# Antibody replacements against RAD52 motif-containing protein 1

The target is RAD52 motif-containing protein 1 from Percomorphaceae, possibly a single domain: MEAEVVDFRVPVESNKTVLVWDIPPTHGEAHIHAQLHAVFSSFGPVYLLKVSPNAPLHPPGFYALIKFFSAAHAAAAQRITDGRPLLDDSPLKTQ

Starting antibody Fv, numbered sequentially along each chain: VH: EVQLVESGGGLVQPGGSLRLSCAASGFDISGYRIHWVRQAPGKGLEWVASINASRGTTYYADSVKGRFTISADTSKNTAYLQMNSLRAEDTAVYYCARGSIGFSLTPAYWGQGTLVTVSS VL: DIQMTQSPSSLSASVGDRVTITCRASQSIDIFLAWYQQKPGKAPKLLIYSASRLQSGVPSRFSGSRSGTDFTLTISSLQPEDFATYYCQQAYSSPLTFGQGTKVEIK

All structures and outcomes here are computed predictions, not measurements.

## Round 1

Q: What does heavy Ser30→Asp + light Arg53→Ile do?

A: Computed binding drops sharply from the starting baseline. Ser30 (CDR-H1) only grazed target His27, but Arg53 (CDR-L2) lay against target Ser41 and Ser42, hydrogen-bonding to the Ser41 backbone. Isoleucine's side chain cannot supply that bond, a possible cause, although no reliable pose emerges.

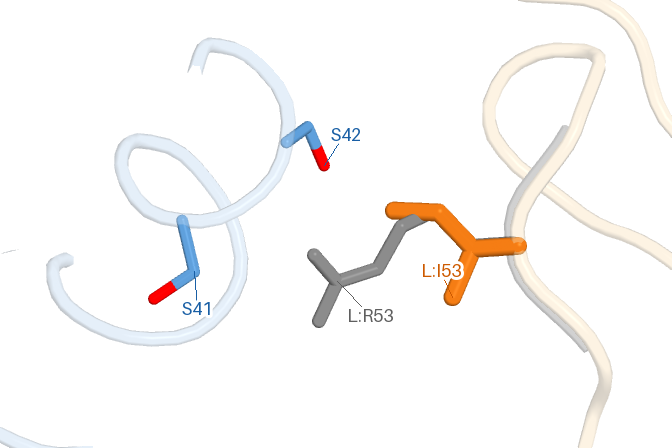
Light Arg53→Ile overlaid on the earlier pose by target Ser41 and Ser42, with old side chains gray, new orange and target residues blue. In every panel, a dashed line is a polar contact in that particular model; the text follows the consensus of the predictions, so the two can differ.

## Round 2

Q: How does heavy Gly31→Leu + Leu105→Trp fare?

A: It is predicted to improve binding and becomes the baseline. Leu31 (CDR-H1) keeps glycine's backbone hydrogen bond to target His31 and adds packing against target His27 and His31. Trp105 (CDR-H3) brushes target Pro85, where leucine had no lasting contact. Extra nonpolar surface plausibly helps, from either replacement.

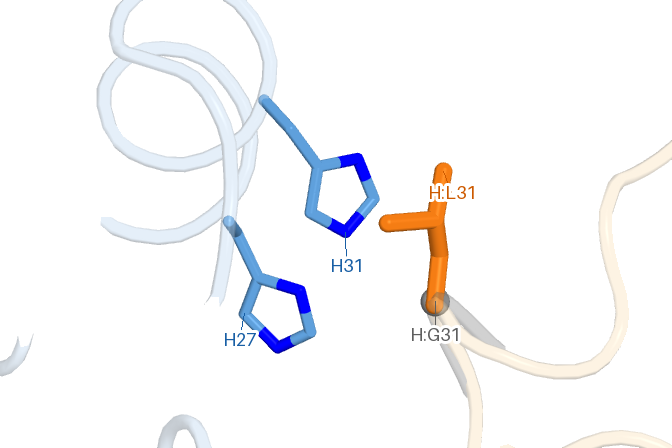
Heavy Gly31→Leu beside target His27 and His31.

## Round 3

Q: What follows from heavy Leu31→Ile + Ile101→Trp?

A: The pair comes out far behind in the prediction, without a dependable pose. Ile101 (CDR-H3) rested on target His31, Ala34 and Gln35, a helix face that tryptophan may overcrowd. Isoleucine's earlier branching could also disturb Leu31's fit against the target histidines.

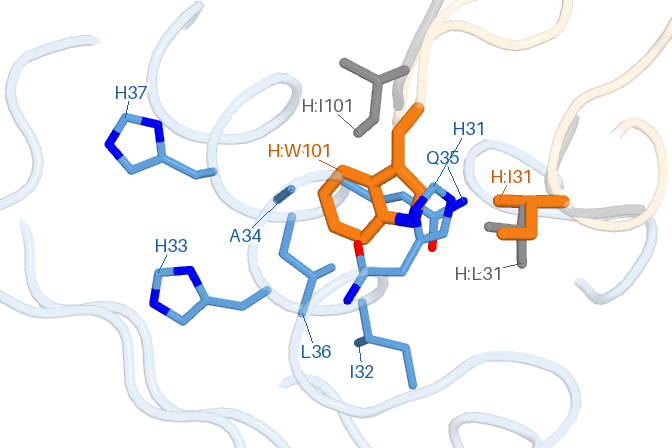
Heavy Ile101→Trp and Leu31→Ile overlaid on the earlier pose near target His31, Ala34 and Gln35.

## Round 4

Q: What about heavy Leu31→Tyr + Trp105→Leu?

A: Computed binding is essentially unchanged, and the baseline stays. Tyr31 still covers target His27 and His31 but loses the backbone hydrogen bond, while heavy Ser30 gains one to His27. Leu105 gives up the faint touch on target Pro85. These gains and losses may cancel.

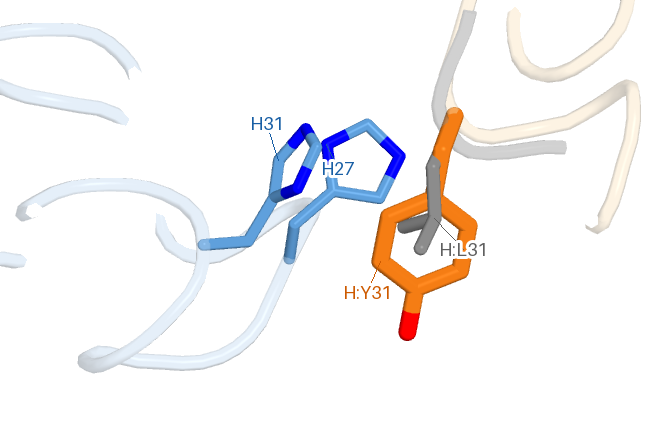
Heavy Leu31→Tyr with target His27 and His31.

## Round 5

Q: How does heavy Ser54→His + Gly102→Lys compare?

A: It is predicted to impair binding severely, and no convincing pose forms. Ser54 (CDR-H2) skimmed target His27 and Asp88. Gly102 (CDR-H3) sat near target Gln35, Val39, Leu86 and Leu87, a largely nonpolar spot that probably cannot house a long, charged side chain.

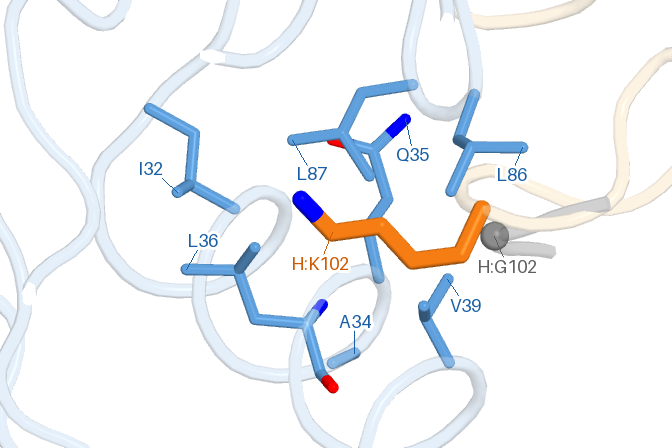
Heavy Gly102→Lys overlaid on the earlier pose among target Gln35, Val39, Leu86 and Leu87.

## Round 6

Q: What happens with heavy Tyr32→Glu + Phe103→Tyr?

A: Computed binding goes down steeply. Glu32 (CDR-H1) mostly loses tyrosine's packing on target His31, and heavy Leu31 loses its hydrogen bond there. Tyr103 (CDR-H3) hydrogen-bonds to target Ser42 and the Val39 backbone, keeping phenylalanine's packing on Val39 but not Ala38. The new bonds apparently cannot repay the losses.

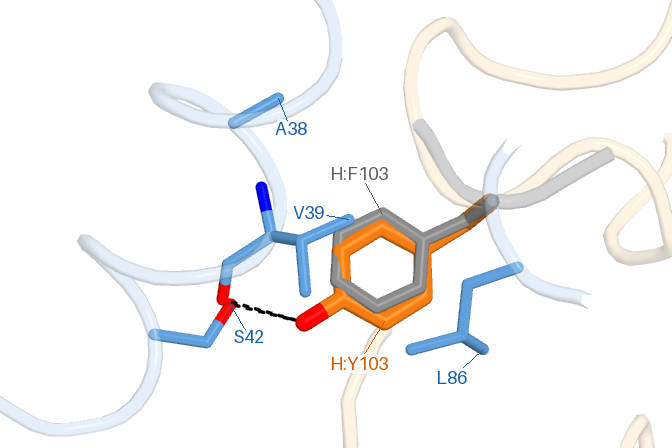
Heavy Phe103→Tyr near target Ala38, Val39 and Ser42.

## Round 7

Q: What does heavy Asn52→Ser + light Asp30→Glu do?

A: This pair comes out ahead in the prediction and is carried forward. Ser52 (CDR-H2) keeps asparagine's hydrogen bond to target Asp88 but loses its Asp89 contacts. Glu30 (CDR-L1) still rests on target Ile80 and, being one carbon longer, reaches target Arg79. That salt bridge may explain the gain, though neither replacement is tested alone.

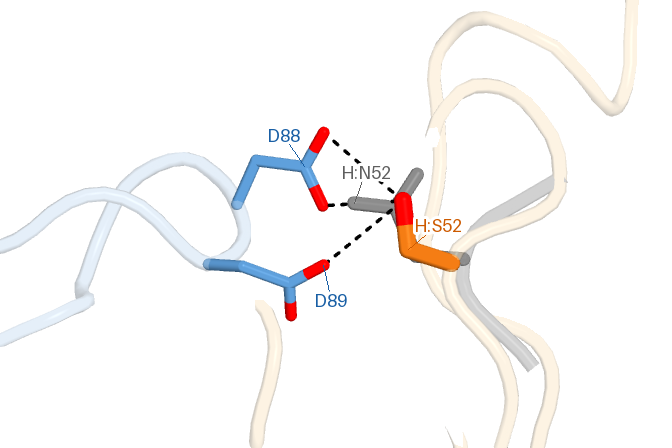
Heavy Asn52→Ser beside target Asp88 and Asp89.

## Round 8

Q: How does heavy Ile101→Leu + Ser104→Pro fare?

A: Computed binding falls a long way, and the pose shifts. Ser104 (CDR-H3) hydrogen-bonded to the backbone of target Pro85 and Leu86; proline, with no hydroxyl or backbone NH, merely grazes target Val39. Residue 101 leaves the target helix for Leu87 and Asp88, and heavy Leu31 and Tyr32 lose contacts. The rearrangement may matter more than either side chain.

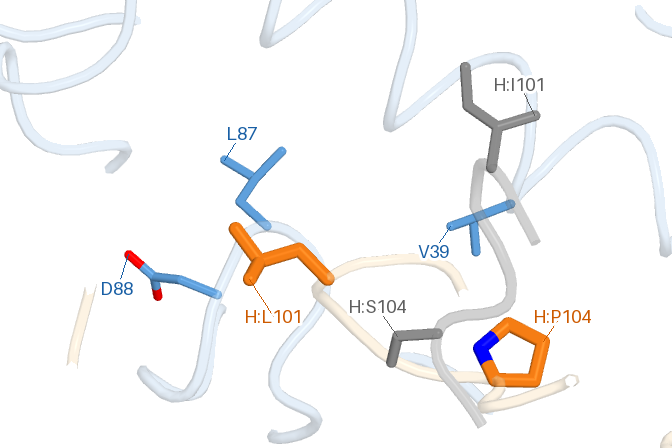
Heavy Ile101→Leu and Ser104→Pro near target Val39, Leu87 and Asp88, with the old binder overlaid on the new pose.

## Round 9

Q: What comes of heavy Tyr59→Arg + light Phe32→Gln?

A: It is predicted to impair binding greatly. Arg59 (CDR-H2) turns a faint contact with target Asp89 into a salt bridge. However, Phe32 (CDR-L1) covered target Ile80, Arg84 and Leu86, whereas polar glutamine only brushes Leu86. Losing that broad ring likely outweighs the charge pair.

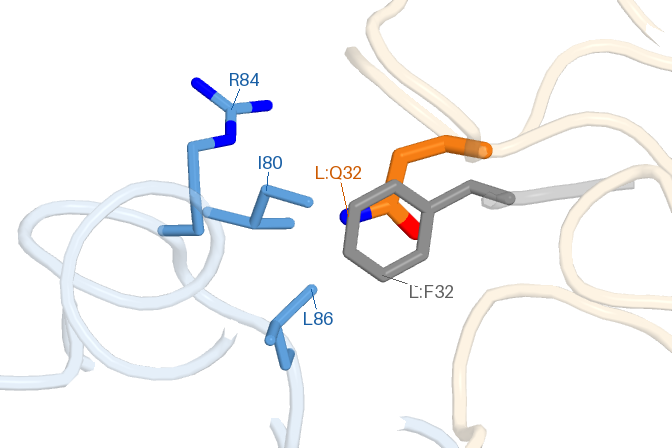
Light Phe32→Gln with target Ile80, Arg84 and Leu86.

## Round 10

Q: What about heavy Tyr59→Asp + Gly102→Trp?

A: The variant lands far behind in the prediction, with no trustworthy pose. Asp59 would put negative charge near target Asp89, and tryptophan would need considerable room where glycine adjoined target Gln35 and Val39. Repulsion, crowding or both could be responsible.

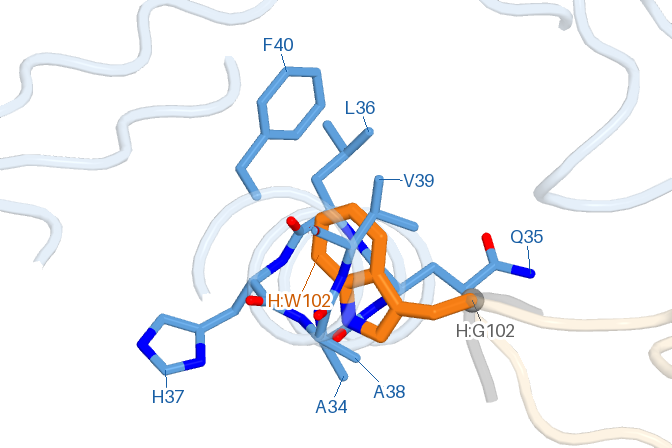
Heavy Gly102→Trp overlaid on the earlier pose against target Gln35, Ala38 and Val39.

## Round 11

Q: How does heavy Ser100→Ala + Ile101→Leu compare?

A: Computed binding goes up, making this the baseline. Leu101 stays on target Ala34 and Gln35, trading His31 for Ala38, and heavy Trp105 settles onto target Pro85. Neither serine nor alanine at 100 (CDR-H3) holds a target contact, so any effect there is probably indirect. Leu101 also appeared in round 8, suggesting that its neighbors matter.

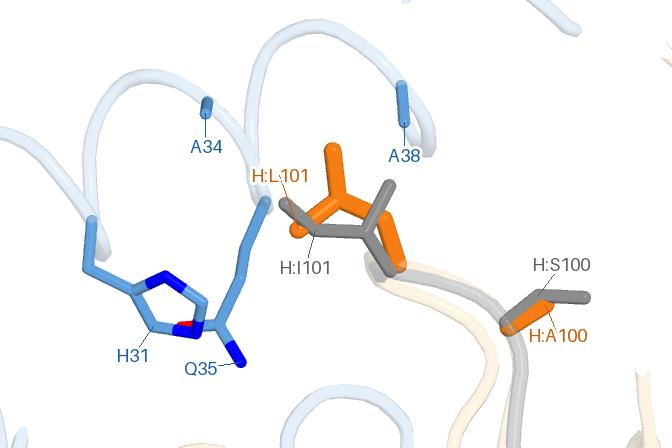
Heavy Ile101→Leu and Ser100→Ala, with target His31, Ala34, Gln35 and Ala38.

## Round 12

Q: What follows from light Phe32→His + Tyr92→Leu?

A: The pair comes out behind in the prediction. Smaller, more polar His32 only skims target Ile80, Arg84 and Leu86, which phenylalanine covered. Leu92 (CDR-L3) still rests against Arg84 but loses the backbone hydrogen bond seen with tyrosine. This patch seems to prefer larger rings.

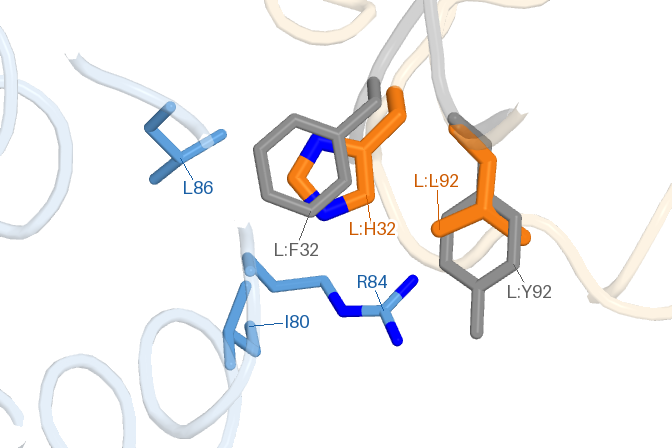
Light Phe32→His and Tyr92→Leu around target Ile80, Arg84 and Leu86.

## Round 13

Q: What happens with heavy Ser54→Lys + Ser104→Pro?

A: It is predicted to improve binding and becomes the baseline. Lys54 exchanges serine's hydrogen bond to target His27 for one to the Thr26 backbone, and lies along both residues. Pro104 gives up hydrogen bonds to target Leu86 and Asp88 but nestles against Leu86. Lysine's reach or proline's rigidity may help; given round 8, proline's fit appears to depend on context.

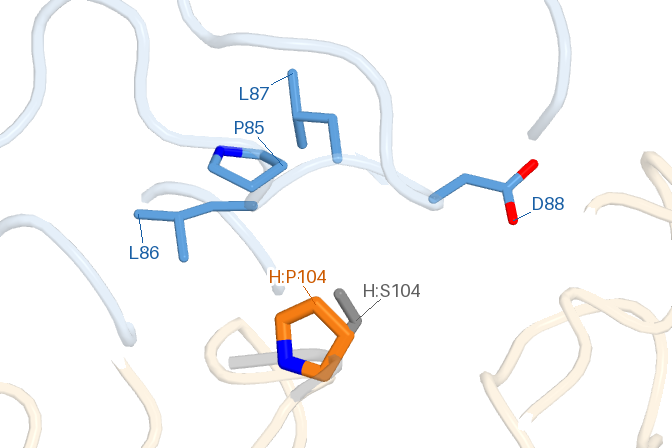
Heavy Ser104→Pro beside target Pro85, Leu86, Leu87 and Asp88.

## Round 14

Q: What does heavy Trp105→Val + light Tyr92→Glu do?

A: Computed binding drops heavily. Trp105 now spans target Pro85 and Asp89 and hydrogen-bonds to the Pro85 backbone; small valine keeps none of this. Glu92 gains a salt bridge to target Arg84 but loses the backbone hydrogen bond. The added charge pair apparently cannot make up for the missing rings.

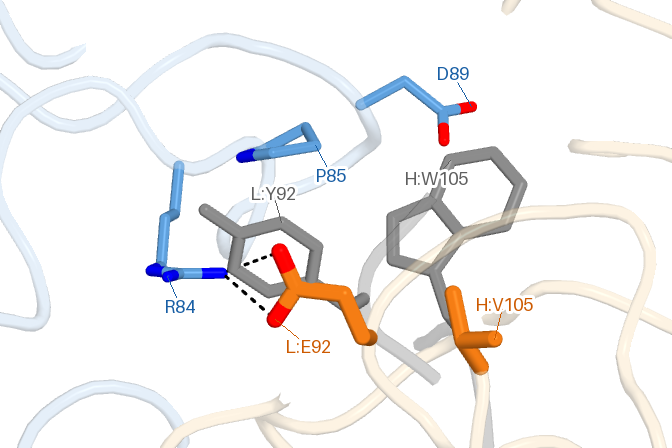
Light Tyr92→Glu and heavy Trp105→Val near target Arg84, Pro85 and Asp89.

## Round 15

Q: How does heavy Gly102→Asn + Phe103→His fare?

A: It falls far behind in the prediction, and its pose is uncertain. Asparagine adds bulk in glycine's apparently narrow space, while histidine brings polarity where phenylalanine covered target Ala38 and Val39. Either could spoil the fit against this helix.

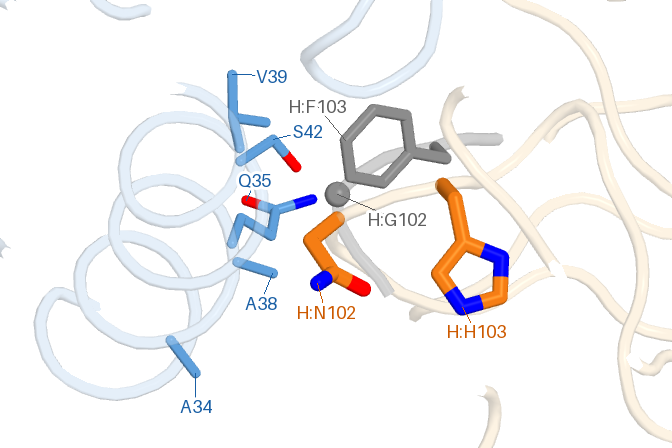
Heavy Gly102→Asn and Phe103→His overlaid on the earlier pose by target Gln35, Ala38 and Val39.

## Round 16

Q: What comes of heavy Ser52→Val + light Tyr92→Met?

A: Computed binding goes down. Valine has no hydroxyl to keep serine's hydrogen bond to target Asp88, and heavy Arg33 loses its salt bridge to target Asp89. Met92 retains packing on target Arg84 without the backbone hydrogen bond. These polar losses probably explain the decline.

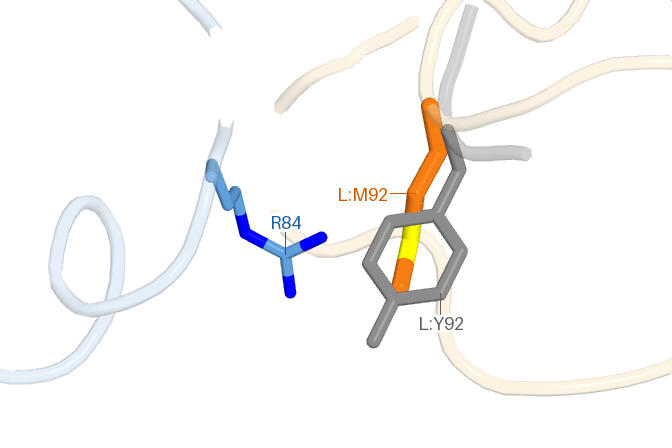
Light Tyr92→Met against target Arg84.

## What this target wants

The best design is the round 13 baseline, far ahead of the start in the prediction. It carries heavy Gly31→Leu + Asn52→Ser + Ser54→Lys + Ser100→Ala + Ile101→Leu + Ser104→Pro + Leu105→Trp, with light Asp30→Glu.

Its sequence: VH: EVQLVESGGGLVQPGGSLRLSCAASGFDISLYRIHWVRQAPGKGLEWVASISAKRGTTYYADSVKGRFTISADTSKNTAYLQMNSLRAEDTAVYYCARGALGFPWTPAYWGQGTLVTVSS VL: DIQMTQSPSSLSASVGDRVTITCRASQSIEIFLAWYQQKPGKAPKLLIYSASRLQSGVPSRFSGSRSGTDFTLTISSLQPEDFATYYCQQAYSSPLTFGQGTKVEIK

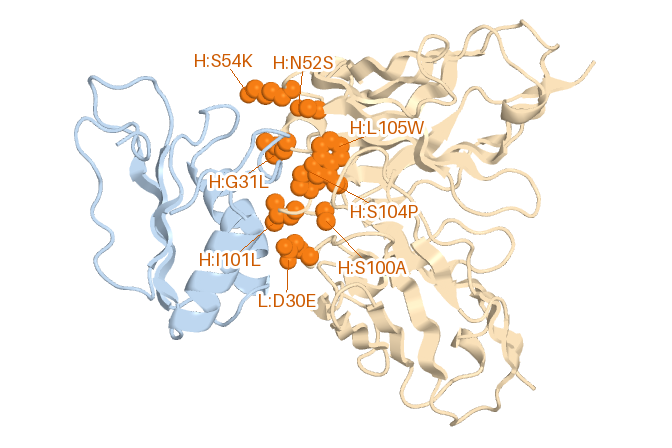
The final complex, with target pale blue, binder pale orange and side chains that differ from the start as orange spheres.

Because replacements came in pairs, preferences at single positions are inferences. Along the target helix from His31 to Val39, the predictions favor nonpolar or aromatic cover from heavy Leu31, Tyr32, Leu101 and Phe103, with glycine at heavy 102. Around target Ile80 and Arg84 to Leu86, they favor rings: light Phe32 and Tyr92, and heavy Pro104 and Trp105.

Polar partners complete the modelled interface. Heavy Arg33, Ser52, Arg55 and Thr57 offer positive charge or hydrogen bonds to target Asp88 and Asp89, and long heavy Lys54 reaches target Thr26. Acidic light Glu30 pairs with target Arg79, while light Ser50 and Arg53 hydrogen-bond to target Ser42 and Ser41.

The predictions argue against any added bulk at heavy 102, tryptophan at heavy 101, negative charge facing target Asp89, and giving up well-seated aromatic packing to gain a salt bridge or hydrogen bond.